The target was a heavy-metal-associated domain-containing protein from Sporomusaceae.

Target sequence: MSQQTVFTFTIEGMACNGCRSKAEKALQTVPGVALASVDLASKQARVEGNVSLPLLRQRIEDLGFTTLVQ

Starting antibody Fv, numbered sequentially along each chain: VH: QVQLVQSGPEVKKPGTSMKISCKASGFTLTNYAIQWVRQARGQRLEWIGWILPRSGITNYAQKFQERVTITRDMSTSTAYMELSSLRSEDTAVYYCAALTEEFYAYAYWGQGTLVTVSS VL: DIQMTQSPSSLSASVGDRVTITCRASQSVDDSLNWYQQKPGRAPKLLIYAASKLQSGVPSRFSGSGSGTDFTLTISSLQPEDFATYYCQQNWSDVFTFGQGTKLEIK

In silico complex, binder last:
């Protein structure tokens, strides 16, 4: 039985829909992610899955963006 | 109610700089990208650049990279665009716009600022 | 930079006509394509975003379609207030490029 956790964090440096799409796809490819969405207006990423937050943040930071956690 | 209000028209001499303000009224600059666009008389819309107000990160069209600076002041909810080394071909109406919308569907445009560059 | 090419550059039509305007990108922009209407002396007005989504307050006679490189704006029954210049813009990349515009005139 998989355990799911919901993570939200902010992605800074993202101004275009292509940037949003790339960030979203990068999160969706992380093993253990069930759902991932990135909102361009709020800059918020929301991820559901059995994953670690540091891995999610690293995948986004590898694209050249900055992540902030509330 | 919700609008972007730009500073008034300017007349400038070649070789000088101009700086336009764009104040958010009825909302606060947040994570919205603010873009700057210009249009010379009878010409197409020309994209200049954007700023992410929270971080201050910018990107400029290659054509303007050497002459444009986009900034903001979060305490006054105001974005700024400065263009240096003005030429007559810089005569245009300059717009600021927030293309980010509530539910991805909302955009605000400033009323435009005419900048005339003449000797 | 991604080049956006609109066709036609100008168009004459009568009230009630069905009008189509195309926009072609030099590389794929997925669905990151906006349409604007601009009347002389006025700021552009957003009509369509994400290729096909109608902006709030825009009449339903406006519709957008396409993805990738080829996009279409359609006005199903032209009204007098629709005579304007129309621009597409991509926001797929960090450099937001506009098409050259299509001027829609009354016949």
């Amino acid at each position: 039985m998989s355990q799911q956790t919901v993570f939200t964090f902010t992605i800074e440096g993202m101004a275009c829909n292509g940037c949003r799409s790339k960030a979203e796809k990068a999160l969706q490819t992380v093993p253990g992610v069930a759902l991932a969405s990135v909102d361009l207006a709020s800059k918020q990423a929301r991820v559901e899955g059995n994953v670690s937050l540091p891995l999610l943040r690293q995948r986004i930071e590898d694209l050249g963006f900055t992540t902030l956690v509330q | 109610q919700v609008q972007l209000v730009q500073s008034g028209p300017e007349v400038k001499k070649p070789g000088t700089s101009m700086k336009i303000s764009c104040k958010a009224s009825g909302f606060t600059l947040t994570n919205y990208a603010i873009q700057w666009v210009r249009q010379a008389r009878g010409q197409r819309l020309e994209w200049i650049g954007w700023i992410l107000p929270r971080s201050g990160i910018t990107n400029y069209a290659q054509k303007f990279q050497e002459r444009v600076t986009i900034t903001r002041d979060m305490s006054t909810s105001t974005a700024y665009m400065e263009l240096s080394s003005l030429r007559s071909e810089d005569t245009a109406v300059y717009y600021c716009a927030a293309l980010t919308e509530e539910f991805y569907a909302y955009a605000y445009w400033g009323q435009g600022t005419l900048v005339t560059v003449s000797s | 930079d991604i080049q956006m090419t609109q066709s036609p550059s100008s168009l004459s039509a009568s009230v009630g006509d069905r009008v189509t305007i195309t926009c072609r990108a030099s590389q794929s922009v997925d669905d990151s394509l906006n349409w604007y209407q601009q009347k002389p002396g006025r700021a552009p007005k957003l009509l369509i975003y994400a290729a096909s989504k109608l902006q709030s307050g825009v009449p339903s006679r406006f519709s957008g379609s396409g993805s990738g490189t080829d996009f279409t704006l359609t006005i199903s029954s032209l009204q007098p207030e629709d005579f304007a210049t129309y621009y597409c813009q991509q926001n797929w990349s960090d450099v937001f490029t506009f098409g050259q515009g299509t001027k829609l005139e009354i016949k």

Every structure and binding outcome here was predicted from a modelled interface rather than measured.

## Candidate 1

The first candidate put phenylalanine in place of heavy-chain Tyr104, aspartate in place of light-chain Trp92 and leucine in place of light-chain Asp94. On the target, Tyr104 had contacted Asp39 and Leu40, Trp92 had rested on Gly18 and Ser21, and Asp94 had grazed Cys16 and Cys19.

With these swaps, predicted engagement was enhanced, and this became the reference. In a shifted pose, Phe104 covered target Met14, Ala15, Cys16 and Leu40, Asp92 formed a salt bridge with target Lys22, and Leu94 met target Phe65. Better matching of nonpolar surfaces and charges probably outweighed a lost salt bridge between heavy-chain Arg54 and target Glu12.

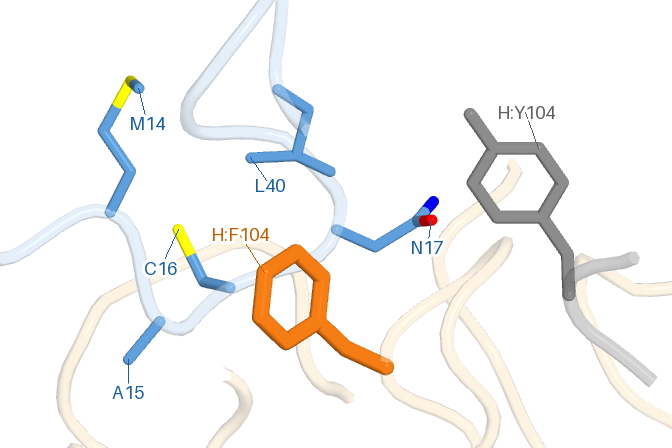
Heavy-chain phenylalanine (orange) in place of Tyr104 (gray, overlaid on the new pose), with target Met14, Ala15, Cys16, Asn17 and Leu40 (blue). Here and below, any dashes link polar atoms that lie close in one sampled model; the text follows the consensus of the predictions, so the two can differ.

## Candidate 2

Glycine replaced heavy-chain Tyr32, which had no steady contact. Alanine replaced light-chain Ser32, hydrogen-bonded to target Asn17, and leucine replaced light-chain Phe96, which lay against target Cys16.

This variant's predicted engagement faded sharply. No reliable pose emerged, although losing a hydroxyl and two rings could have removed both contacts and loop support.

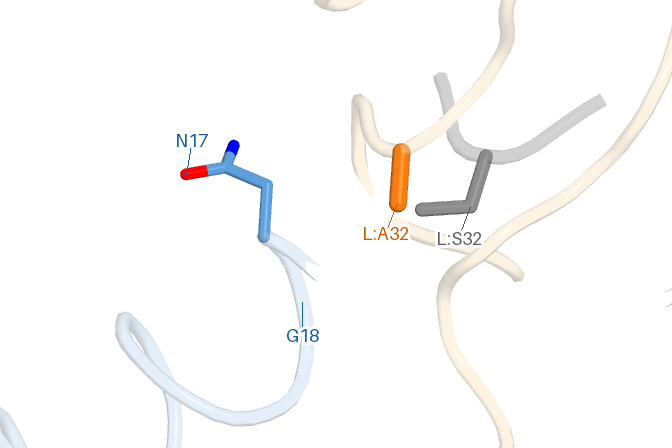
Alanine in place of light-chain Ser32, with target Asn17 and Gly18.

## Candidate 3

Aspartates replaced light-chain Asn91 and Ser93, and tyrosine replaced light-chain Phe96. Asn91 had shared a backbone hydrogen bond with target Asn17, Ser93 had brushed target Cys16 and Lys22, and Phe96 had touched that cysteine.

In the model, the combination seemed to hurt binding. The pose was too uncertain to implicate any one swap.

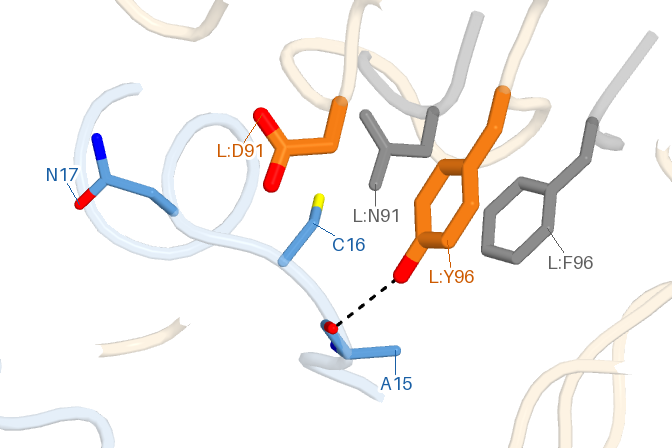
Aspartate and tyrosine in place of light-chain Asn91 and Phe96, with target Ala15, Cys16 and Asn17.

## Candidate 4

Methionine replaced heavy-chain Ser55, which had only just reached target Glu12, and glutamate replaced light-chain Asp30, which had no steady partner.

Put simply, the pair was predicted to make the binder stick more tightly, and it became the reference. Met55 lay against target Glu12, while Glu30 still lacked a steady contact. Methionine's longer reach may have helped, but the swaps were not separated.

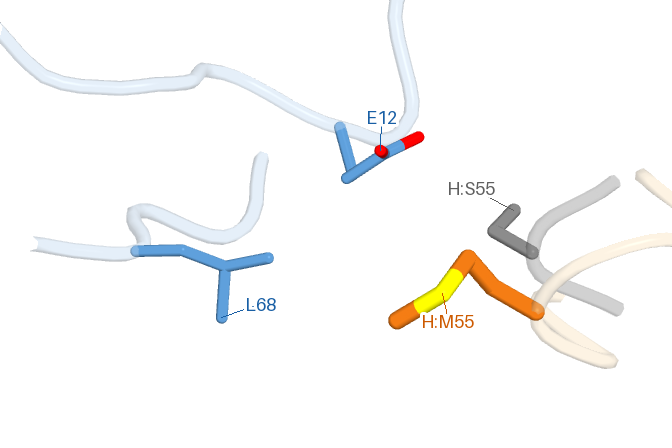
Methionine in place of heavy-chain Ser55, with target Glu12 and Leu68.

## Candidate 5

Tyrosine replaced heavy-chain Phe103, which had skimmed target Asn17. Threonine replaced light-chain Asp92, bonded to target Gly18 and Lys22, and glutamine replaced the lightly engaged light-chain Ser93.

Swapped into the reference, these changes greatly impaired predicted binding. No dependable pose resulted, but removing the charge opposite target Lys22 was a plausible cost.

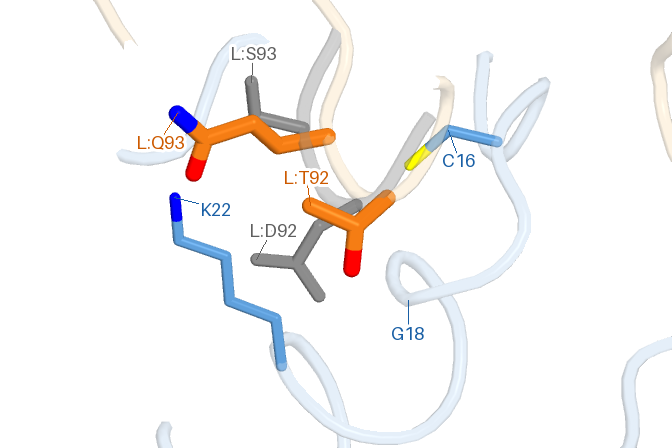
Threonine and glutamine in place of light-chain Asp92 and Ser93, with target Cys16, Gly18 and Lys22.

## Candidate 6

Valines replaced heavy-chain Met55 and light-chain Asn91, and serine replaced light-chain Asp92. The old residues had engaged target Glu12, Asn17, and Gly18 with Lys22, respectively.

Once the binder took on these swaps, its expected engagement was severely impaired. The model could not place it with confidence. Again the salt bridge's acidic partner was gone, though the valines could also have contributed.

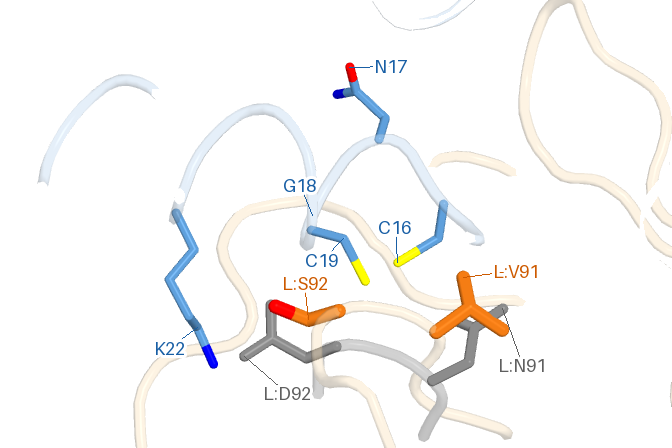
Valine and serine in place of light-chain Asn91 and Asp92, with target Asn17, Gly18 and Lys22.

## Candidate 7

Lysine replaced heavy-chain Arg54, which had paired with target Glu12 but sat near the like-charged target Lys43. Alanine replaced heavy-chain Leu99, which had grazed target Ala15, and tyrosine replaced light-chain Phe96, beside target Cys16.

The variant's computed engagement intensified greatly, making it the reference. Tyr96 hydrogen-bonded to the backbone of target Ala15, Lys54 only brushed target Lys43, and Ala99 made no steady contact. The new hydroxyl and eased repulsion were plausible contributors, despite the lost Glu12 salt bridge.

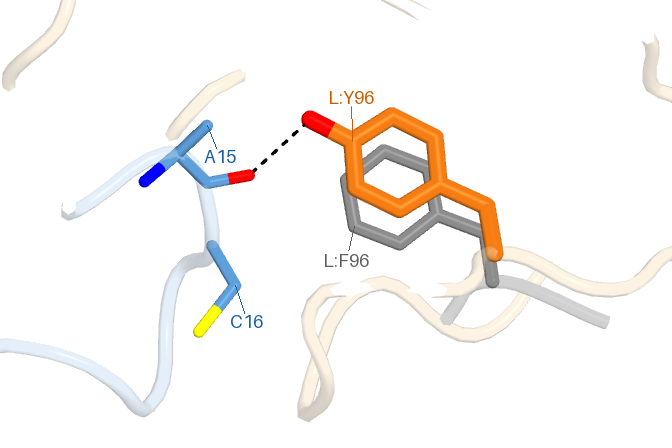
Tyrosine in place of light-chain Phe96, with target Ala15 and Cys16.

## Candidate 8

Aspartate replaced light-chain Leu94, which had rested on target Gly64 and Phe65, and leucine replaced light-chain Tyr96, bonded to target Ala15.

The pair seemed to hurt modelled binding badly. Asp94 merely grazed target Cys16, and Leu96 had no steady partner. Giving up both a nonpolar contact and a hydrogen bond likely explained the drop.

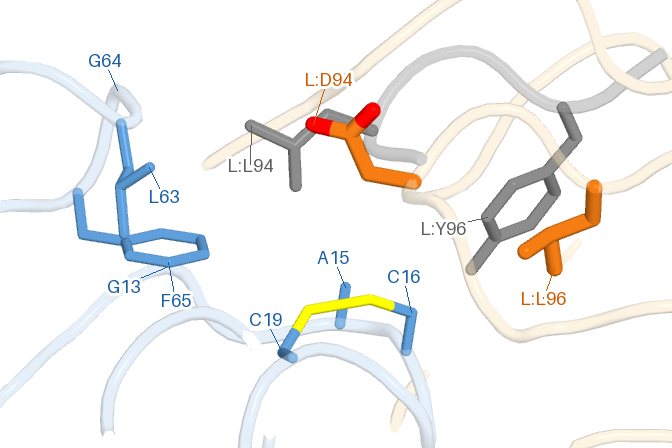
Aspartate and leucine in place of light-chain Leu94 and Tyr96, with target Ala15, Cys16, Gly64 and Phe65.

## Candidate 9

Phenylalanine replaced heavy-chain Leu52, which had covered target Gly13 and Ala15. Asparagine replaced the lightly engaged light-chain Ser93, and threonine replaced light-chain Tyr96, bonded to target Ala15.

In short, the binder was predicted to stick far less tightly. Phe52 met target Lys43 instead, Asn93 remained marginal, and Thr96 lost steady contact. Threonine's hydroxyl was probably too short-reaching to substitute for tyrosine's, though the blame could have been shared.

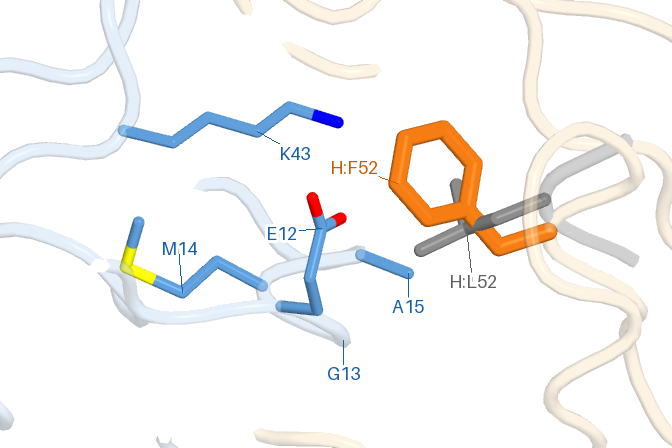
Phenylalanine in place of heavy-chain Leu52, with target Gly13, Ala15 and Lys43.

## Candidate 10

The only swap was valine in place of light-chain Asn91, whose backbone had bonded to that of target Asn17.

Introduced into the reference, it impaired predicted binding. The backbone bond survived, but light-chain Asp31 lost its hydrogen bond to target Asn17, and heavy-chain Phe104 traded target Met14 for Asn17. The original side chain apparently helped position its neighbours.

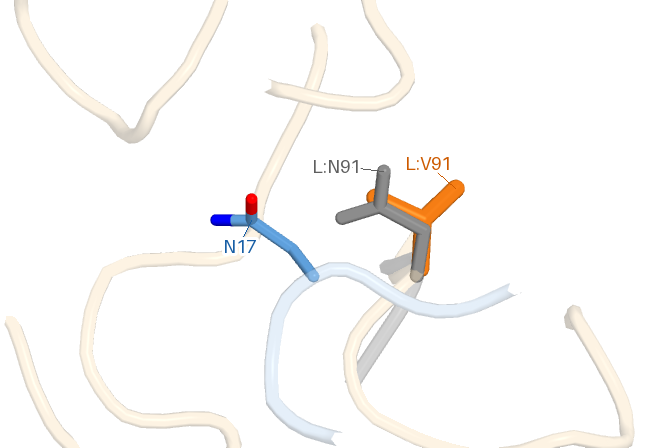
Valine in place of light-chain Asn91, with target Asn17.

## Candidate 11

Valine replaced heavy-chain Leu52, which had lain over target Gly13 and Ala15, and threonine replaced heavy-chain Phe103, at the fringe of target Asn17.

With both swaps, expected engagement was impaired. Val52 scarcely reached target Ala15, while Thr103 stayed peripheral. Valine may have been too short to cover the loop, though its effect was not isolated.

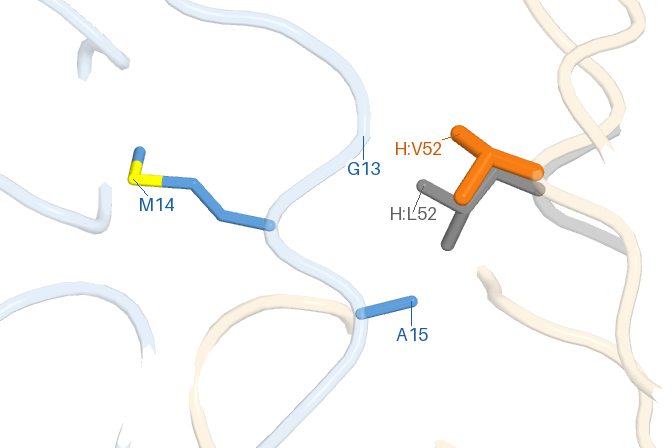
Valine in place of heavy-chain Leu52, with target Gly13, Met14 and Ala15.

## Candidate 12

Phenylalanine went in alone in place of heavy-chain Leu52, the residue over target Gly13 and Ala15.

This variant's predicted engagement faded steeply. Phe52 kept both contacts and added target Met14 and Lys43, so lost contacts did not explain the result. The rigid ring perhaps fitted this loop less comfortably than leucine.

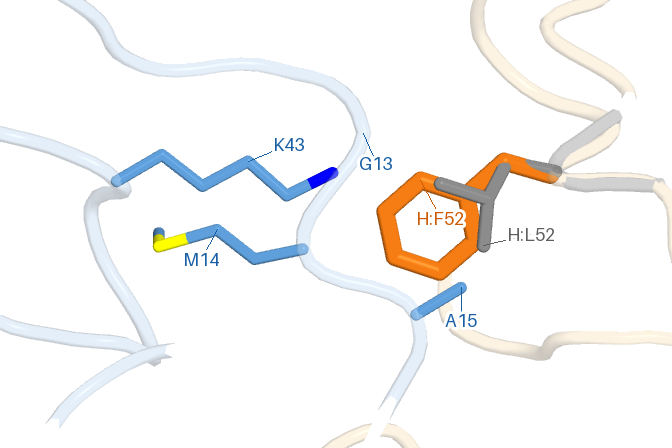
Phenylalanine in place of heavy-chain Leu52, with target Gly13, Met14, Ala15 and Lys43.

## Candidate 13

Tyrosine replaced heavy-chain Ile57, which had rested on target Glu12 and Gly13. Lysine replaced light-chain Asn91 and proline replaced light-chain Tyr96, which had bonded to target Asn17 and Ala15, respectively.

The trio appeared to hurt computed binding severely. Tyr57 exchanged target Gly13 for Thr66, and Pro96 made no steady contact. Lys91 kept the backbone bond, but light-chain Asp31 again let go of target Asn17. The missing hydrogen bonds were likely costs.

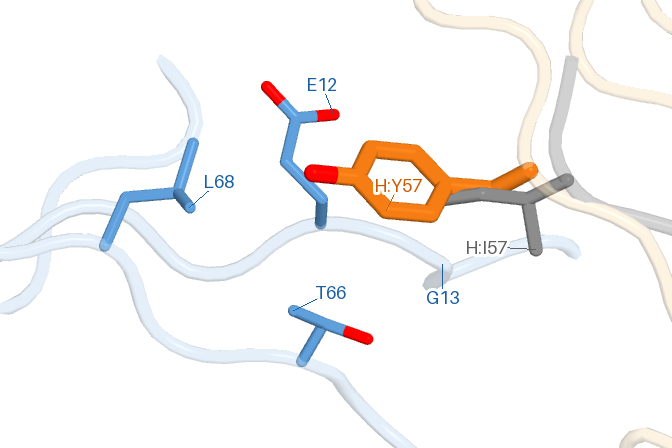
Tyrosine in place of heavy-chain Ile57, with target Glu12, Gly13 and Thr66.

## Candidate 14

In the heavy chain, serine replaced Met55, arginine replaced Ile57 and valine replaced Phe104. Met55 had touched target Glu12, Ile57 target Glu12 and Gly13, and Phe104 target Met14, Ala15 and Cys16.

Simply stated, the binder was expected to hold on much less tightly. Arg57 gained hydrogen bonds to target Gly64 and Thr66, but Ser55 hardly reached target Glu12 and Val104 lost target Met14. The polar gains evidently did not offset the thinner packing.

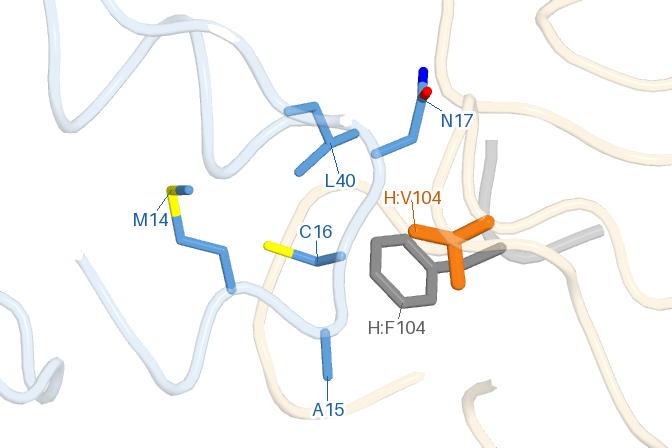
Valine in place of heavy-chain Phe104, with target Met14, Ala15 and Cys16.

## Candidate 15

Serine replaced heavy-chain Phe104, which had covered target Met14 through Cys16, and lysine replaced light-chain Leu94, which had lain on target Gly64 and Phe65.

Placed in the reference, these swaps greatly impaired modelled binding. Both new residues only grazed the target, and heavy-chain Glu101 lost a salt bridge with target Lys43. Polar side chains probably suited these largely nonpolar patches poorly.

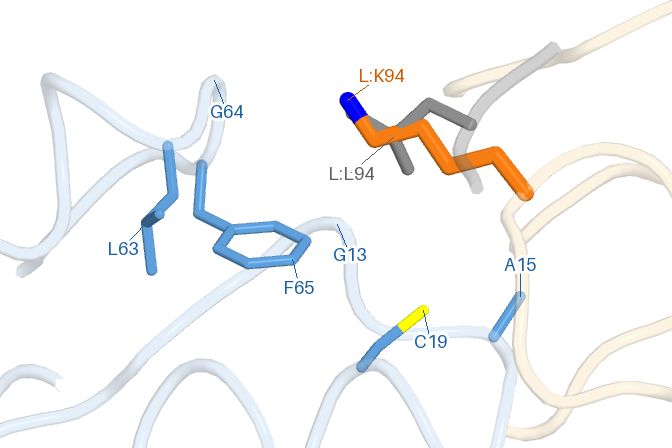
Lysine in place of light-chain Leu94, with target Leu63, Gly64 and Phe65.

## Candidate 16

The single swap was aspartate in place of light-chain Ser93, which had brushed target Cys16 and Lys22.

When the binder took it on, predicted engagement was enhanced, and this became the reference. Contacts were unchanged, so longer-range attraction to target Lys22 was only a possible explanation. With this swap and Tyr96 both appearing in improved designs, Asp91 became the main suspect in candidate 3.

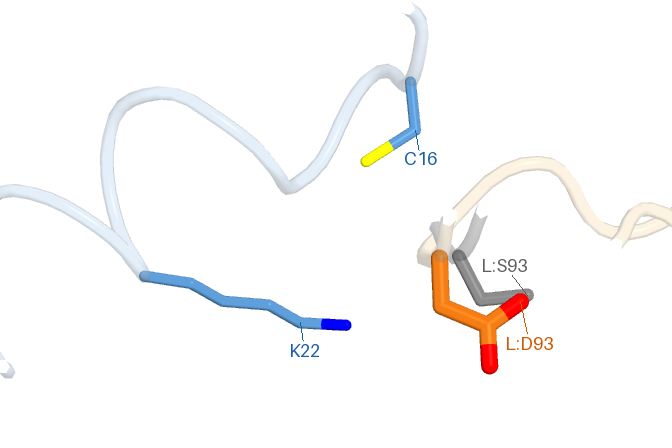
Aspartate in place of light-chain Ser93, with target Cys16 and Lys22.

## Candidate 17

Glutamine alone replaced light-chain Asn91, the backbone partner of target Asn17.

The variant's predicted engagement faded markedly. The backbone bond persisted, but light-chain Asp31 and Ser32 both lost hydrogen bonds to target Asn17, and heavy-chain Phe104 left target Met14. One extra methylene was apparently enough to disturb this network.

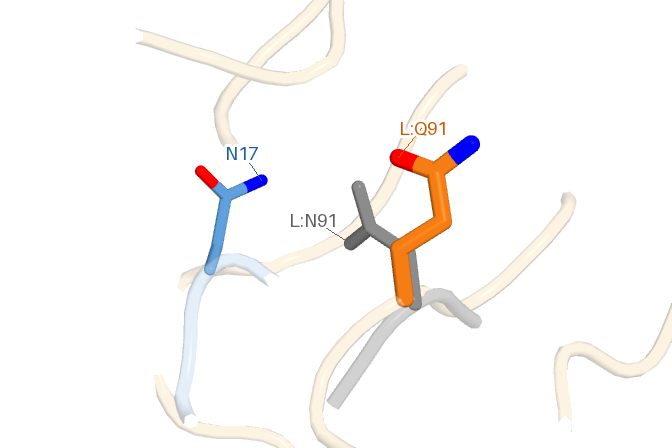
Glutamine in place of light-chain Asn91, with target Asn17.

## What the predictions favored

Candidate 16 was the best overall, with a confidently modelled interface and far better predicted binding than the start. It carried heavy-chain Lys54, Met55, Ala99 and Phe104, and light-chain Glu30, Asp92, Asp93, Leu94 and Tyr96.

Final sequence: VH: QVQLVQSGPEVKKPGTSMKISCKASGFTLTNYAIQWVRQARGQRLEWIGWILPKMGITNYAQKFQERVTITRDMSTSTAYMELSSLRSEDTAVYYCAAATEEFFAYAYWGQGTLVTVSS VL: DIQMTQSPSSLSASVGDRVTITCRASQSVEDSLNWYQQKPGRAPKLLIYAASKLQSGVPSRFSGSGSGTDFTLTISSLQPEDFATYYCQQNDDLVYTFGQGTKLEIK

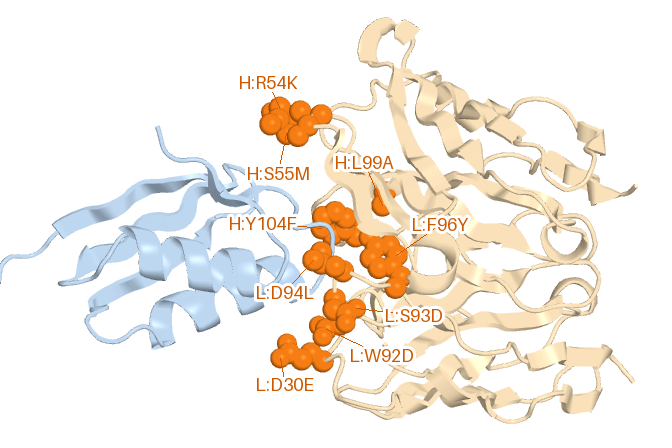
The whole final complex, with the target pale blue, the binder pale orange and side chains differing from the start as orange spheres.

The predictions favored nonpolar cover for the target's Glu12–Cys16 stretch, supplied by heavy-chain Trp50, Leu52, Met55, Ile57 and Phe104, with light-chain Leu94 on target Gly64 and Phe65. They also favored well-placed hydrogen bonds: light-chain Tyr96 to the backbone of target Ala15, and light-chain Asp31, Ser32 and Asn91 around target Asn17.

Acidic residues suited the target's lysines. In the final model, light-chain Asp92 paired with Lys22, with Asp93 nearby, light-chain Glu30 with Lys25, and heavy-chain Glu101 with Lys43.

The clearest things to avoid, each tested alone, were phenylalanine at heavy-chain 52 and valine or glutamine at light-chain 91. Combined swaps also argued against shrinking heavy-chain 52 or 104, neutralizing light-chain 92, charging light-chain 94 or removing the ring at light-chain 96.